Interviewer: What is the target?

Designer: A putative NAD(P)H nitroreductase from Gammaproteobacteria, possibly just one domain. The site combines helices, strands and loops, with a hydrophobic patch flanked by basic side chains. All structures and binding effects here are computed, not measured.

Interviewer: The target reads: MDALHALHTRSSANLLCEPGPSKLQIDNIVKAGLRACDHRCLRPWRYLIIQGSARDSFGDLMVDVLQARDGAALDEKTKEKVKGKPQRAPTILVVIAKLTPHPSVPEIEQLLSAGASAQMMMTAAYAQGVGAIWRSGGIMFEEGLRQGLGLSENERLIGFIYLGTPKVSKPAPELDPDDFLSAWPAIPD

The starting nanobody, numbered sequentially like the target, reads: EVQLQESGGGLVQAGGSLRLSCAASGRTALIYGMGWFRQAPGKEREFVAEIILSDGNTYYADSVKGRFTISRDNAKNTVYLQMNSLKPEDTAVYYCAARDFFFPEDLYWGQGTQVTVSS

Folding the sequences together gives this model.
């Protein structure tokens, strides 16, 4: 796919099914993520992949996180609903910011680089015909999720990229660049 | 399932006030935030206000800032929308919405309550 076409037409795919991305498609997605802009080449990112039965384990972790949050057991129907969340795609990539104290690269720049990595991965998925959606949600702020996914104290969750075969194609919204771009300084007419 | 029930709609004169309530029931453990959207006839549903249940942070559409206040009853899964200085342009069906804890793009919807502001 032409690069500008992919950048201009990319949209998230909420409805995903089998098959998931092939090993080659995943390698291309990760390679794209590794090309994000990165001050001083710190490479402030790492990724986890969750697929197959690992999605059941992720669902169990999500249940544990909610029970810890609430200080109470969830009923069985609520557990079943929560465990179904990771099943909505065949493959999930976890994007993690790996933060390093650095005299000239503030933490915010490292976080932006990891976010840029996730965006590159989204575009590479789209360019290969792989449906993708970047999810976050309230659960990302729960310490139990960070610990259960094995994040260290200097790591932050950026988000979850759900990947699969897209069921529907959504057109990208048409936005006018003139609504967002202005000259500086303001140019008198 | 998350179930949302609105109340408090009605007819009011311009400059008046109304207070909407929305009670959440069912699988409320799955709710991250609660808020309000509105839909005027022939228009798309638009965001009005949201409160995040964990920290109480609030967010408002520009068209209602300073006039509307969202709040939460911490003892219940109920949110309130205090609407002051109402204008005829505020006439719409007001929908309670709850944001999913895992997938912020997933919203649970109420049935809606009519608010009519007469001149």
């Amino acid at each position: 796919m032409d690069a500008l076409h992919a950048l201009h037409t990319r949209s998230s795919a909420n409805l995903l099914c089998e098959p998931g991305p092939s090993k080659l498609q995943i390698d291309n997605i990760v390679k794209a993520g590794l090309r994000a802009c990165d001050h001083r080449c710190l490479r402030p990112w790492r990724y986890l992949i969750i697929q197959g039965s690992a999605r059941d384990s992720f669902g169990d972790l999500m249940v544990d996180v909610l029970q810890a949050r609430d200080g109470a057991a969830l009923d069985e129907k609520t557990k079943e609903k929560v465990k179904g969340k990771p099943q909505r795609a065949p493959t999930i990539l976890v994007v993690i910011a790996k933060l390093t104290p650095h005299p000239s690269v503030p933490e915010i720049e490292q976080l932006l680089s990891a976010g840029a990595s996730a965006q590159m991965m989204m575009t590479a998925a789209y360019a290969q015909g792989v449906g993708a959606i970047w999810r976050s949600g309230g659960i990302m702020f729960e310490e139990g999720l960070r610990q259960g996914l094995g994040l260290s104290e200097n790591e932050r969750l950026i988000g979850f990229i759900y990947l699969g075969t897209p069921k529907v194609s959504k057109p990208a919204p048409e936005l006018d660049p003139d609504d967002f771009l202005s000259a500086w300084p303001a140019i008198p007419d | 399932e998350v179930q949302l029930q609105e109340s408090g709609g009605g007819l009011v004169q311009a400059g008046g006030s109304l207070r909407l309530s929305c009670a959440a029931s069912g699988r409320t453990a799955l709710i991250y935030g609660m808020g309000w959207f509105r839909q005027a006839p022939g228009k798309e549903r638009e965001f009005v206000a949201e409160i995040i249940l964990s920290d109480g942070n609030t967010y408002y559409a520009d068209s209602v800032k300073g006039r509307f206040t969202i709040s939460r009853d911490n003892a219940k899964n109920t949110v309130y929308l205090q609407m002051n200085s109402l204008k005829p342009e505020d006439t719409a069906v007001y929908y309670c919405a709850a944001r999913d804890f895992f997938f912020p793009e997933d919203l649970y919807w109420g049935q809606g309550t009519q608010v009519t502001v007469s001149s």

Substitutions are in the nanobody, and the residues they touch are the target's. Take Phe103Leu, Pro104Ala and Tyr108Thr in CDR3. Phe103 lies against Lys85, Arg88, Arg135 and Tyr162, Pro104 meets Gly137, and Tyr108 grazes Lys85. Does this design outperform the start?

Designer: It is predicted to underperform badly, with no reliable placement. Losing aromatic bulk and proline's rigidity together may unsettle the loop. The start remains the incumbent, our best so far.

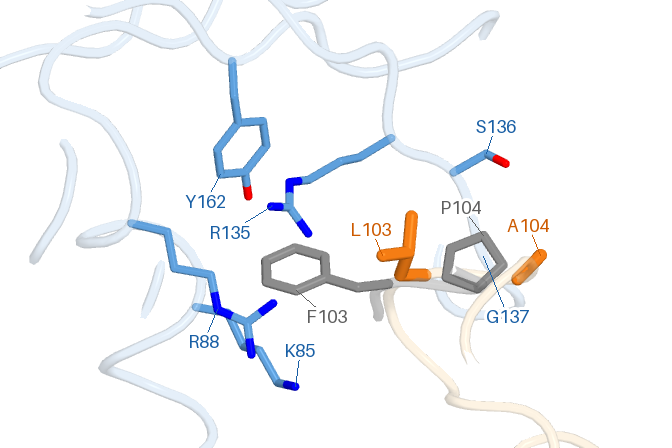
Phe103Leu and Pro104Ala near Arg135 and Gly137, with old side chains gray, new ones orange and target residues blue. These views use one predicted model apiece and draw its polar contacts as dashes; the text goes by what most predictions agree on, which may be fewer bonds.

Interviewer: In CDR1, Arg27 touches Thr78 near the like-charged Lys77, while CDR3's Glu105 salt-bridges Arg135. Do Arg27Asp and Glu105Tyr improve affinity?

Designer: No, predicted affinity is poorer. Asp27 bonds with Thr78 and Lys81 but approaches acidic Asp75, and Tyr105 holds no lasting contact. That repulsion or the lost bridge may outweigh the gains.

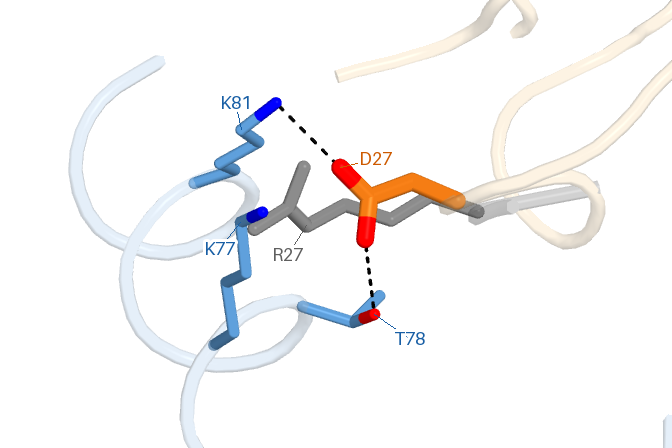
Arg27Asp near Lys77, Thr78 and Lys81.

Interviewer: Are Asp55Ser, Asp100Glu and Pro104Ser likely to hurt? Asp55 in CDR2 has no steady partner, Asp100 salt-bridges Lys85, and Pro104 meets Gly137.

Designer: Yes, severely: the predicted pose becomes uncertain. A longer acid or a looser loop could be responsible.

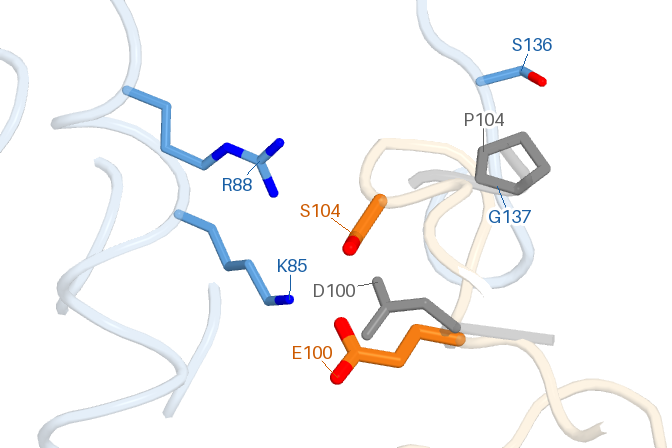
Asp100Glu and Pro104Ser, overlaid on the earlier pose, near Lys85 and Gly137.

Interviewer: Ala29's backbone hydrogen-bonds to Arg69, Tyr32 touches Gly138, and Glu105 pairs with Arg135. Would Ala29Ser, Tyr32Asp and Glu105Asp be a step backward?

Designer: More like standing still, in the prediction. Ser29 adds a hydrogen bond to Asp70, Asp32 only brushes Gly138, and Asp105 keeps the bridge. New salt bridges elsewhere may offset lost CDR1 packing.

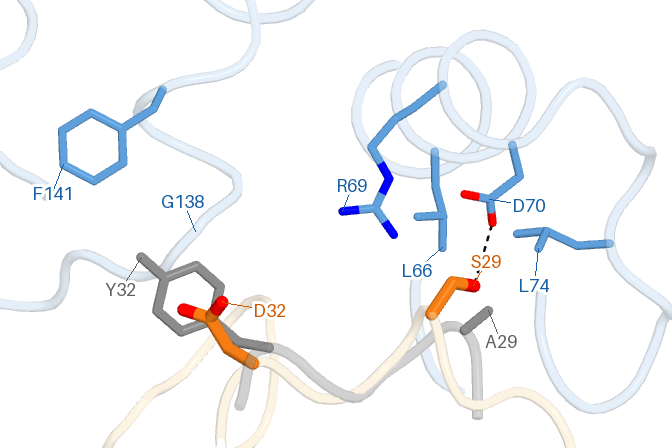
Ala29Ser and Tyr32Asp near Arg69, Asp70 and Gly138.

Interviewer: Phe103 still sits among Lys85, Arg88, Arg135 and Tyr162, with Pro104 beside Gly137. Do Phe103Asn and Pro104Leu tighten binding?

Designer: No, modelled binding is far weaker, without a dependable pose. Again, replacing both neighbors may disturb the loop's shape.

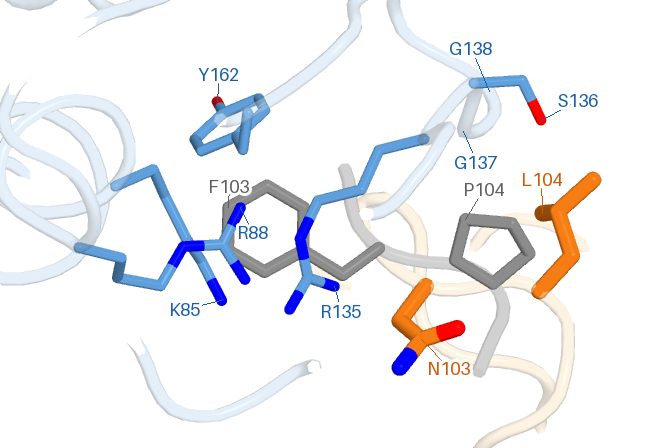
Phe103Asn and Pro104Leu near Arg135, Gly137 and Tyr162.

Interviewer: Do Tyr32Asp and Glu105Asp by themselves, at the Gly138 and Arg135 contacts, outperform the incumbent?

Designer: Predicted performance is on par. Asp32 hydrogen-bonds to Gly138's backbone, while Asp105 only skims Ile133 and Arg135. The shorter acid's reach seems marginal.

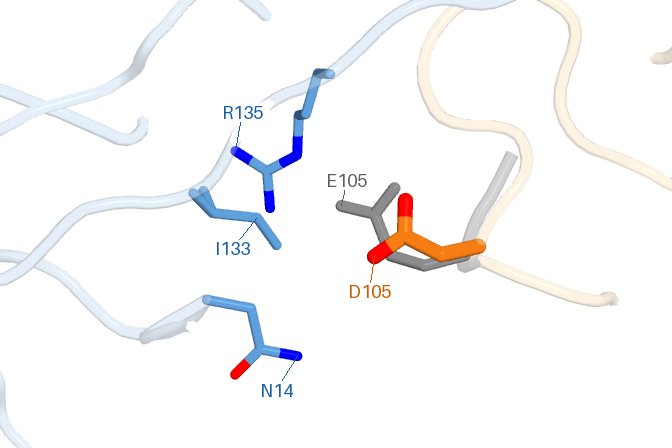
Glu105Asp near Ile133 and Arg135.

Interviewer: Arg27 touches Thr78, and Phe103 lies between Lys85 and Arg135. Do Arg27Ser and Phe103Asn give better affinity?

Designer: Computed affinity is about equal. Ser27 hydrogen-bonds to Thr78 and Asn103 to Arg135, perhaps compensating for the salt bridges that the nanobody's Glu105 and Asp106 lose. So position 103 can do without a ring, at least with Pro104 present.

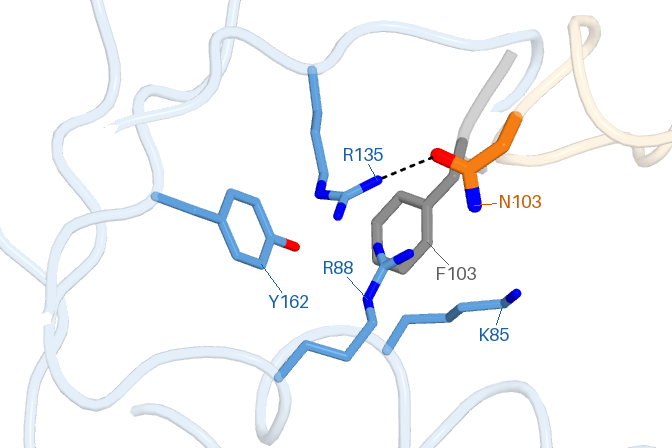
Phe103Asn near Lys85, Arg88, Arg135 and Tyr162.

Interviewer: Are Leu30Ile, Phe101Tyr and Phe103Leu likely to hurt? Leu30 meets Thr78 and Lys81. Phe101 nestles among Leu66, Arg69, Gly138, Ile139 and Glu142, bonding backbone to backbone with Gly138. Phe103 lies against Arg135 and its neighbors.

Designer: Yes, predicted binding suffers greatly, and no convincing complex emerges. Phe101's niche may not accommodate a hydroxyl, though the other substitutions could be responsible.

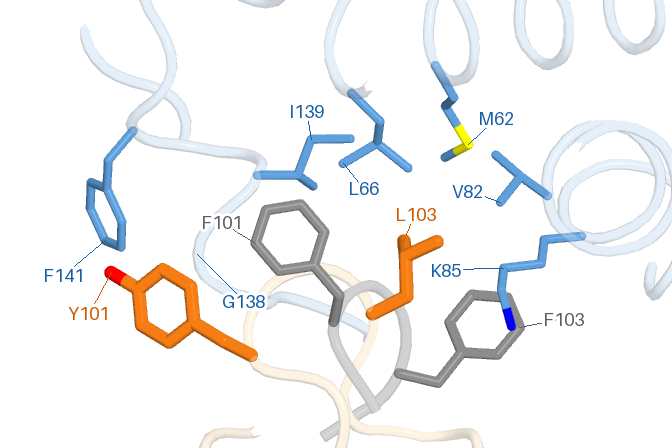
Phe101Tyr and Phe103Leu near Leu66, Lys85 and Ile139.

Interviewer: Phe102 contacts Met62, Leu66, Val82, Lys85 and Ile139, next to Phe101's niche. Would Phe101Leu with Phe102Glu be a step backward?

Designer: Yes, a large one, with the modelled placement unresolved. Burying a charge among hydrophobic residues is probably costly, and leucine may underfill the niche.

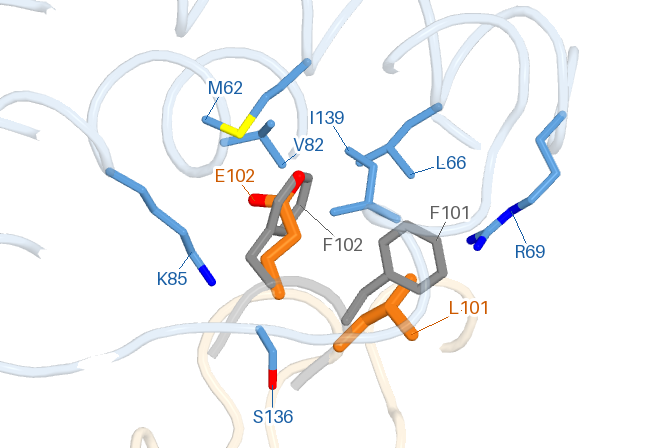
Phe101Leu and Phe102Glu near Met62, Leu66 and Ile139.

Interviewer: Pro104 touches only Gly137. Does Pro104Tyr alone bind more tightly?

Designer: Yes, it is predicted to, and becomes the incumbent. Tyr104 lies along Ser136, Gly137 and Gly138, hydrogen-bonding to the backbones of Ser136 and Gly138. Removing proline frees a backbone NH, but alanine, serine and leucine offered that too in their combinations, so the ring's cover over exposed glycines probably matters.

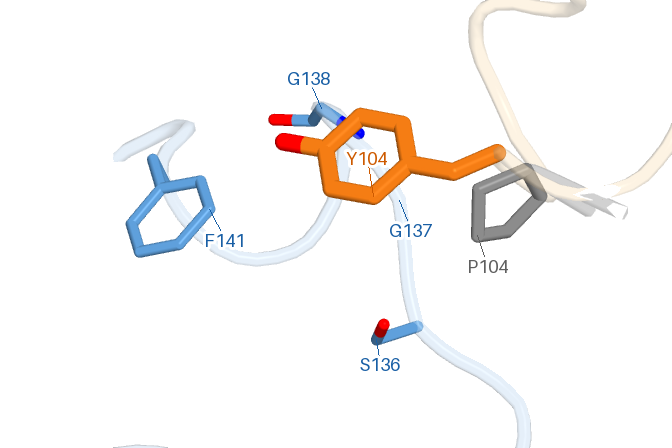
Pro104Tyr near Ser136, Gly137 and Gly138.

Interviewer: Arg27 now rests against Lys77 and Thr78, Phe102 occupies the hydrophobic patch, and Phe103 reaches Arg135 and Tyr162. Do Arg27Leu, Phe102Met and Phe103Tyr outperform the incumbent?

Designer: Yes, in the prediction, and all are carried forward. Leu27 adds contact with Lys81 and removes a positive charge near lysines. Met102 retains the patch apart from Val82. Tyr103 trades Arg88 for Ser136 and Phe160, and hydrogen-bonds to Tyr162. Each plausibly suits its surroundings, but none can be credited alone.

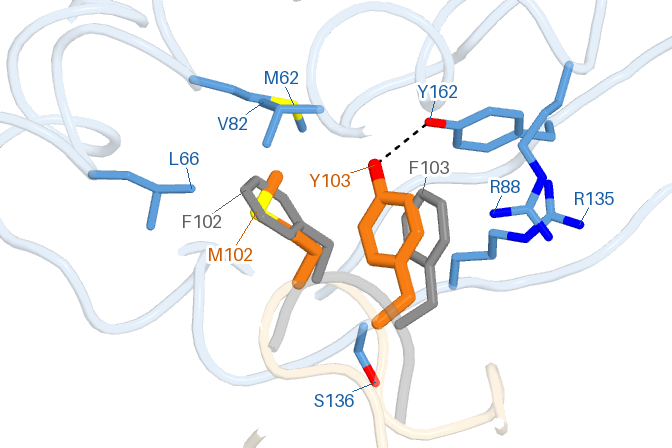
Phe102Met and Phe103Tyr near Met62, Leu66 and Tyr162.

Interviewer: Glu105 both leans on and salt-bridges Arg135. Does Glu105Asp alone improve affinity?

Designer: Expected affinity is about equal, so Glu105 stays. Asp105 keeps the bridge without the packing, and the nanobody's Asp106 also pairs with Arg135. Either acid seems adequate.

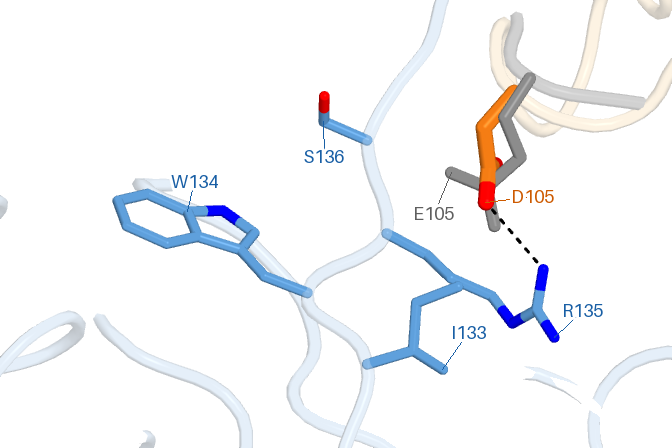
Glu105Asp near Ile133 and Arg135.

Interviewer: Are Ala29Val and Asp55Asn likely to hurt? Ala29 bonds to Arg69, and Asp55 lacks a stable contact.

Designer: The modelled interaction stays much the same. Val29 keeps the bond, which needs only backbone, and Asn55 remains unengaged.

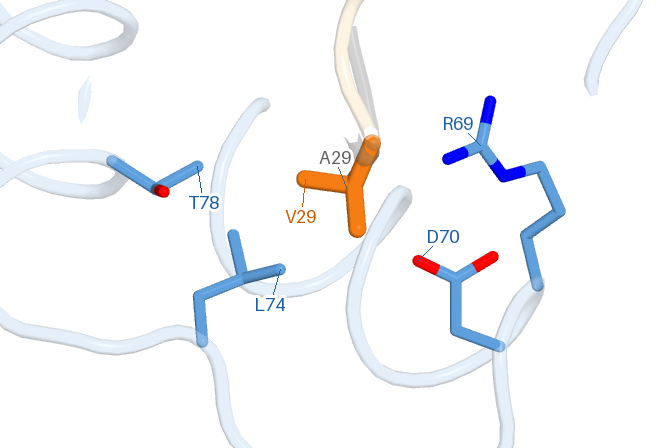
Ala29Val near Arg69 and Thr78.

Interviewer: Would Ala29Val, at that Arg69 contact, be a step backward with Leu53Phe? Leu53 in CDR2 has no regular partner.

Designer: The prediction stands still. Val29 keeps its bond, and Phe53 finds no partner either, suggesting CDR2 contributes little.

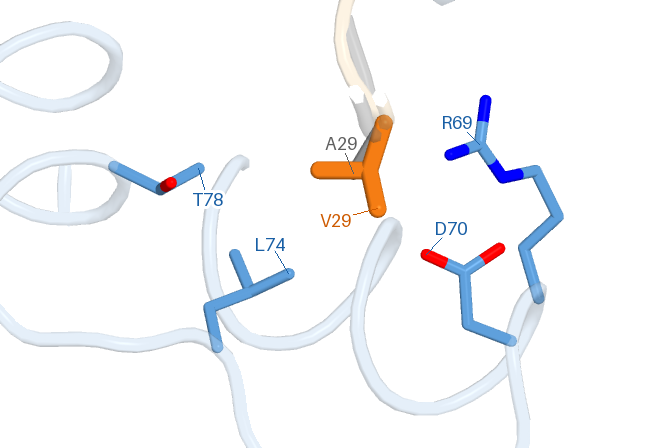
Ala29Val near Arg69, Asp70 and Leu74.

Interviewer: Ala29 still bonds to Arg69, and Tyr108 now rests on Lys81. Do Ala29Val and Tyr108Trp tighten binding?

Designer: Yes, predicted binding is tighter, and both join the incumbent. Val29 adds contact with Thr78, and the nanobody's Phe101 regains a backbone bond to Ile139. Since Val29 brought no gain before, Trp108 or the pairing may be responsible. Yet Trp108 scarcely reaches Lys81, so its contacts don't explain this.

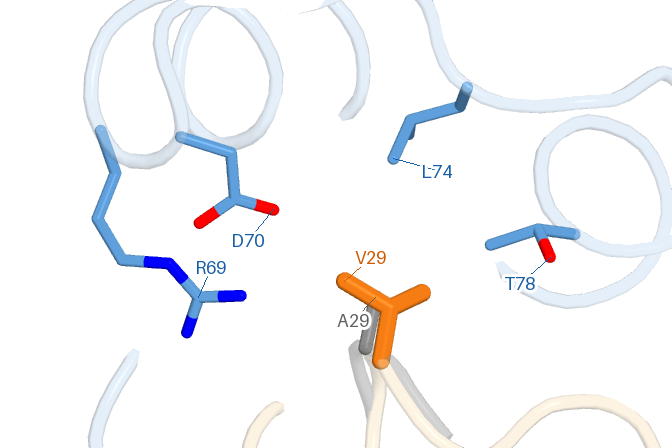
Ala29Val near Leu74 and Thr78.

Interviewer: Leu30 contacts Thr78, Lys81 and Val82, while Phe101 fills its niche and bonds to Gly138 and Ile139. Do Leu30Phe and Phe101Asn outperform the incumbent?

Designer: They are predicted to underperform severely, leaving no trustworthy pose. Asparagine probably cannot replace the ring's packing, and Phe30 may crowd the helix.

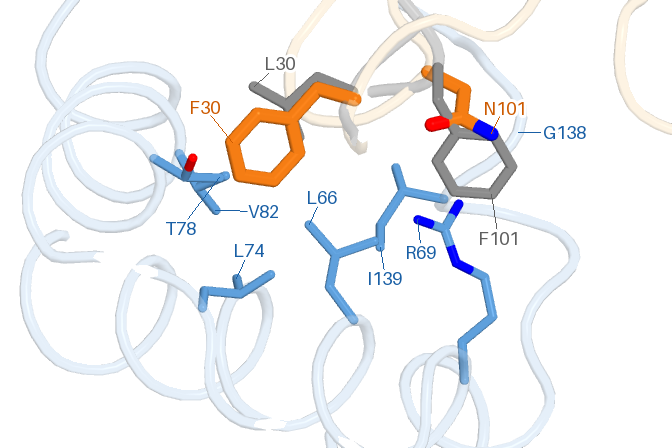
Leu30Phe and Phe101Asn, overlaid on the earlier pose, near Leu66, Thr78 and Ile139.

Interviewer: Which design is best overall?

Designer: The one carrying Arg27Leu, Ala29Val, Phe102Met, Phe103Tyr, Pro104Tyr and Tyr108Trp. It is predicted to bind far better than the start, with a confidently modelled interface.

Its sequence is: EVQLQESGGGLVQAGGSLRLSCAASGLTVLIYGMGWFRQAPGKEREFVAEIILSDGNTYYADSVKGRFTISRDNAKNTVYLQMNSLKPEDTAVYYCAARDFMYYEDLWWGQGTQVTVSS

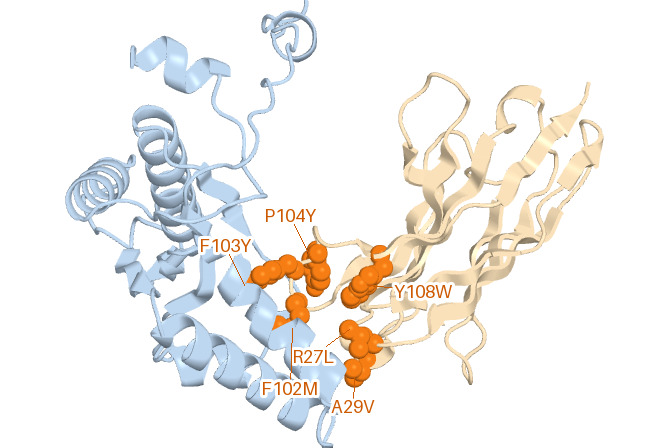
The final complex, with the target pale blue, the nanobody pale orange and substituted side chains as orange spheres.

Interviewer: What does this target want from a binder?

Designer: The predictions favor a hydrophobic and aromatic CDR3 core: Phe101 against Leu66 and Ile139, methionine or phenylalanine at 102, Tyr103 reaching Tyr162, and Tyr104 covering Ser136 through Gly138. Around it, they favor acids at 100, 105 and 106 for the target's Lys85, Arg88 and Arg135. In CDR1, aliphatic side chains at 27, 29 and 30 suit the helix around Thr78. Trp108 is worth keeping, though its role is unclear.

They disfavor replacing Phe101, charging position 102, losing the acid at 105, or putting alanine, serine or leucine at 104. Those warnings all come from combined substitutions, so individual blame remains uncertain.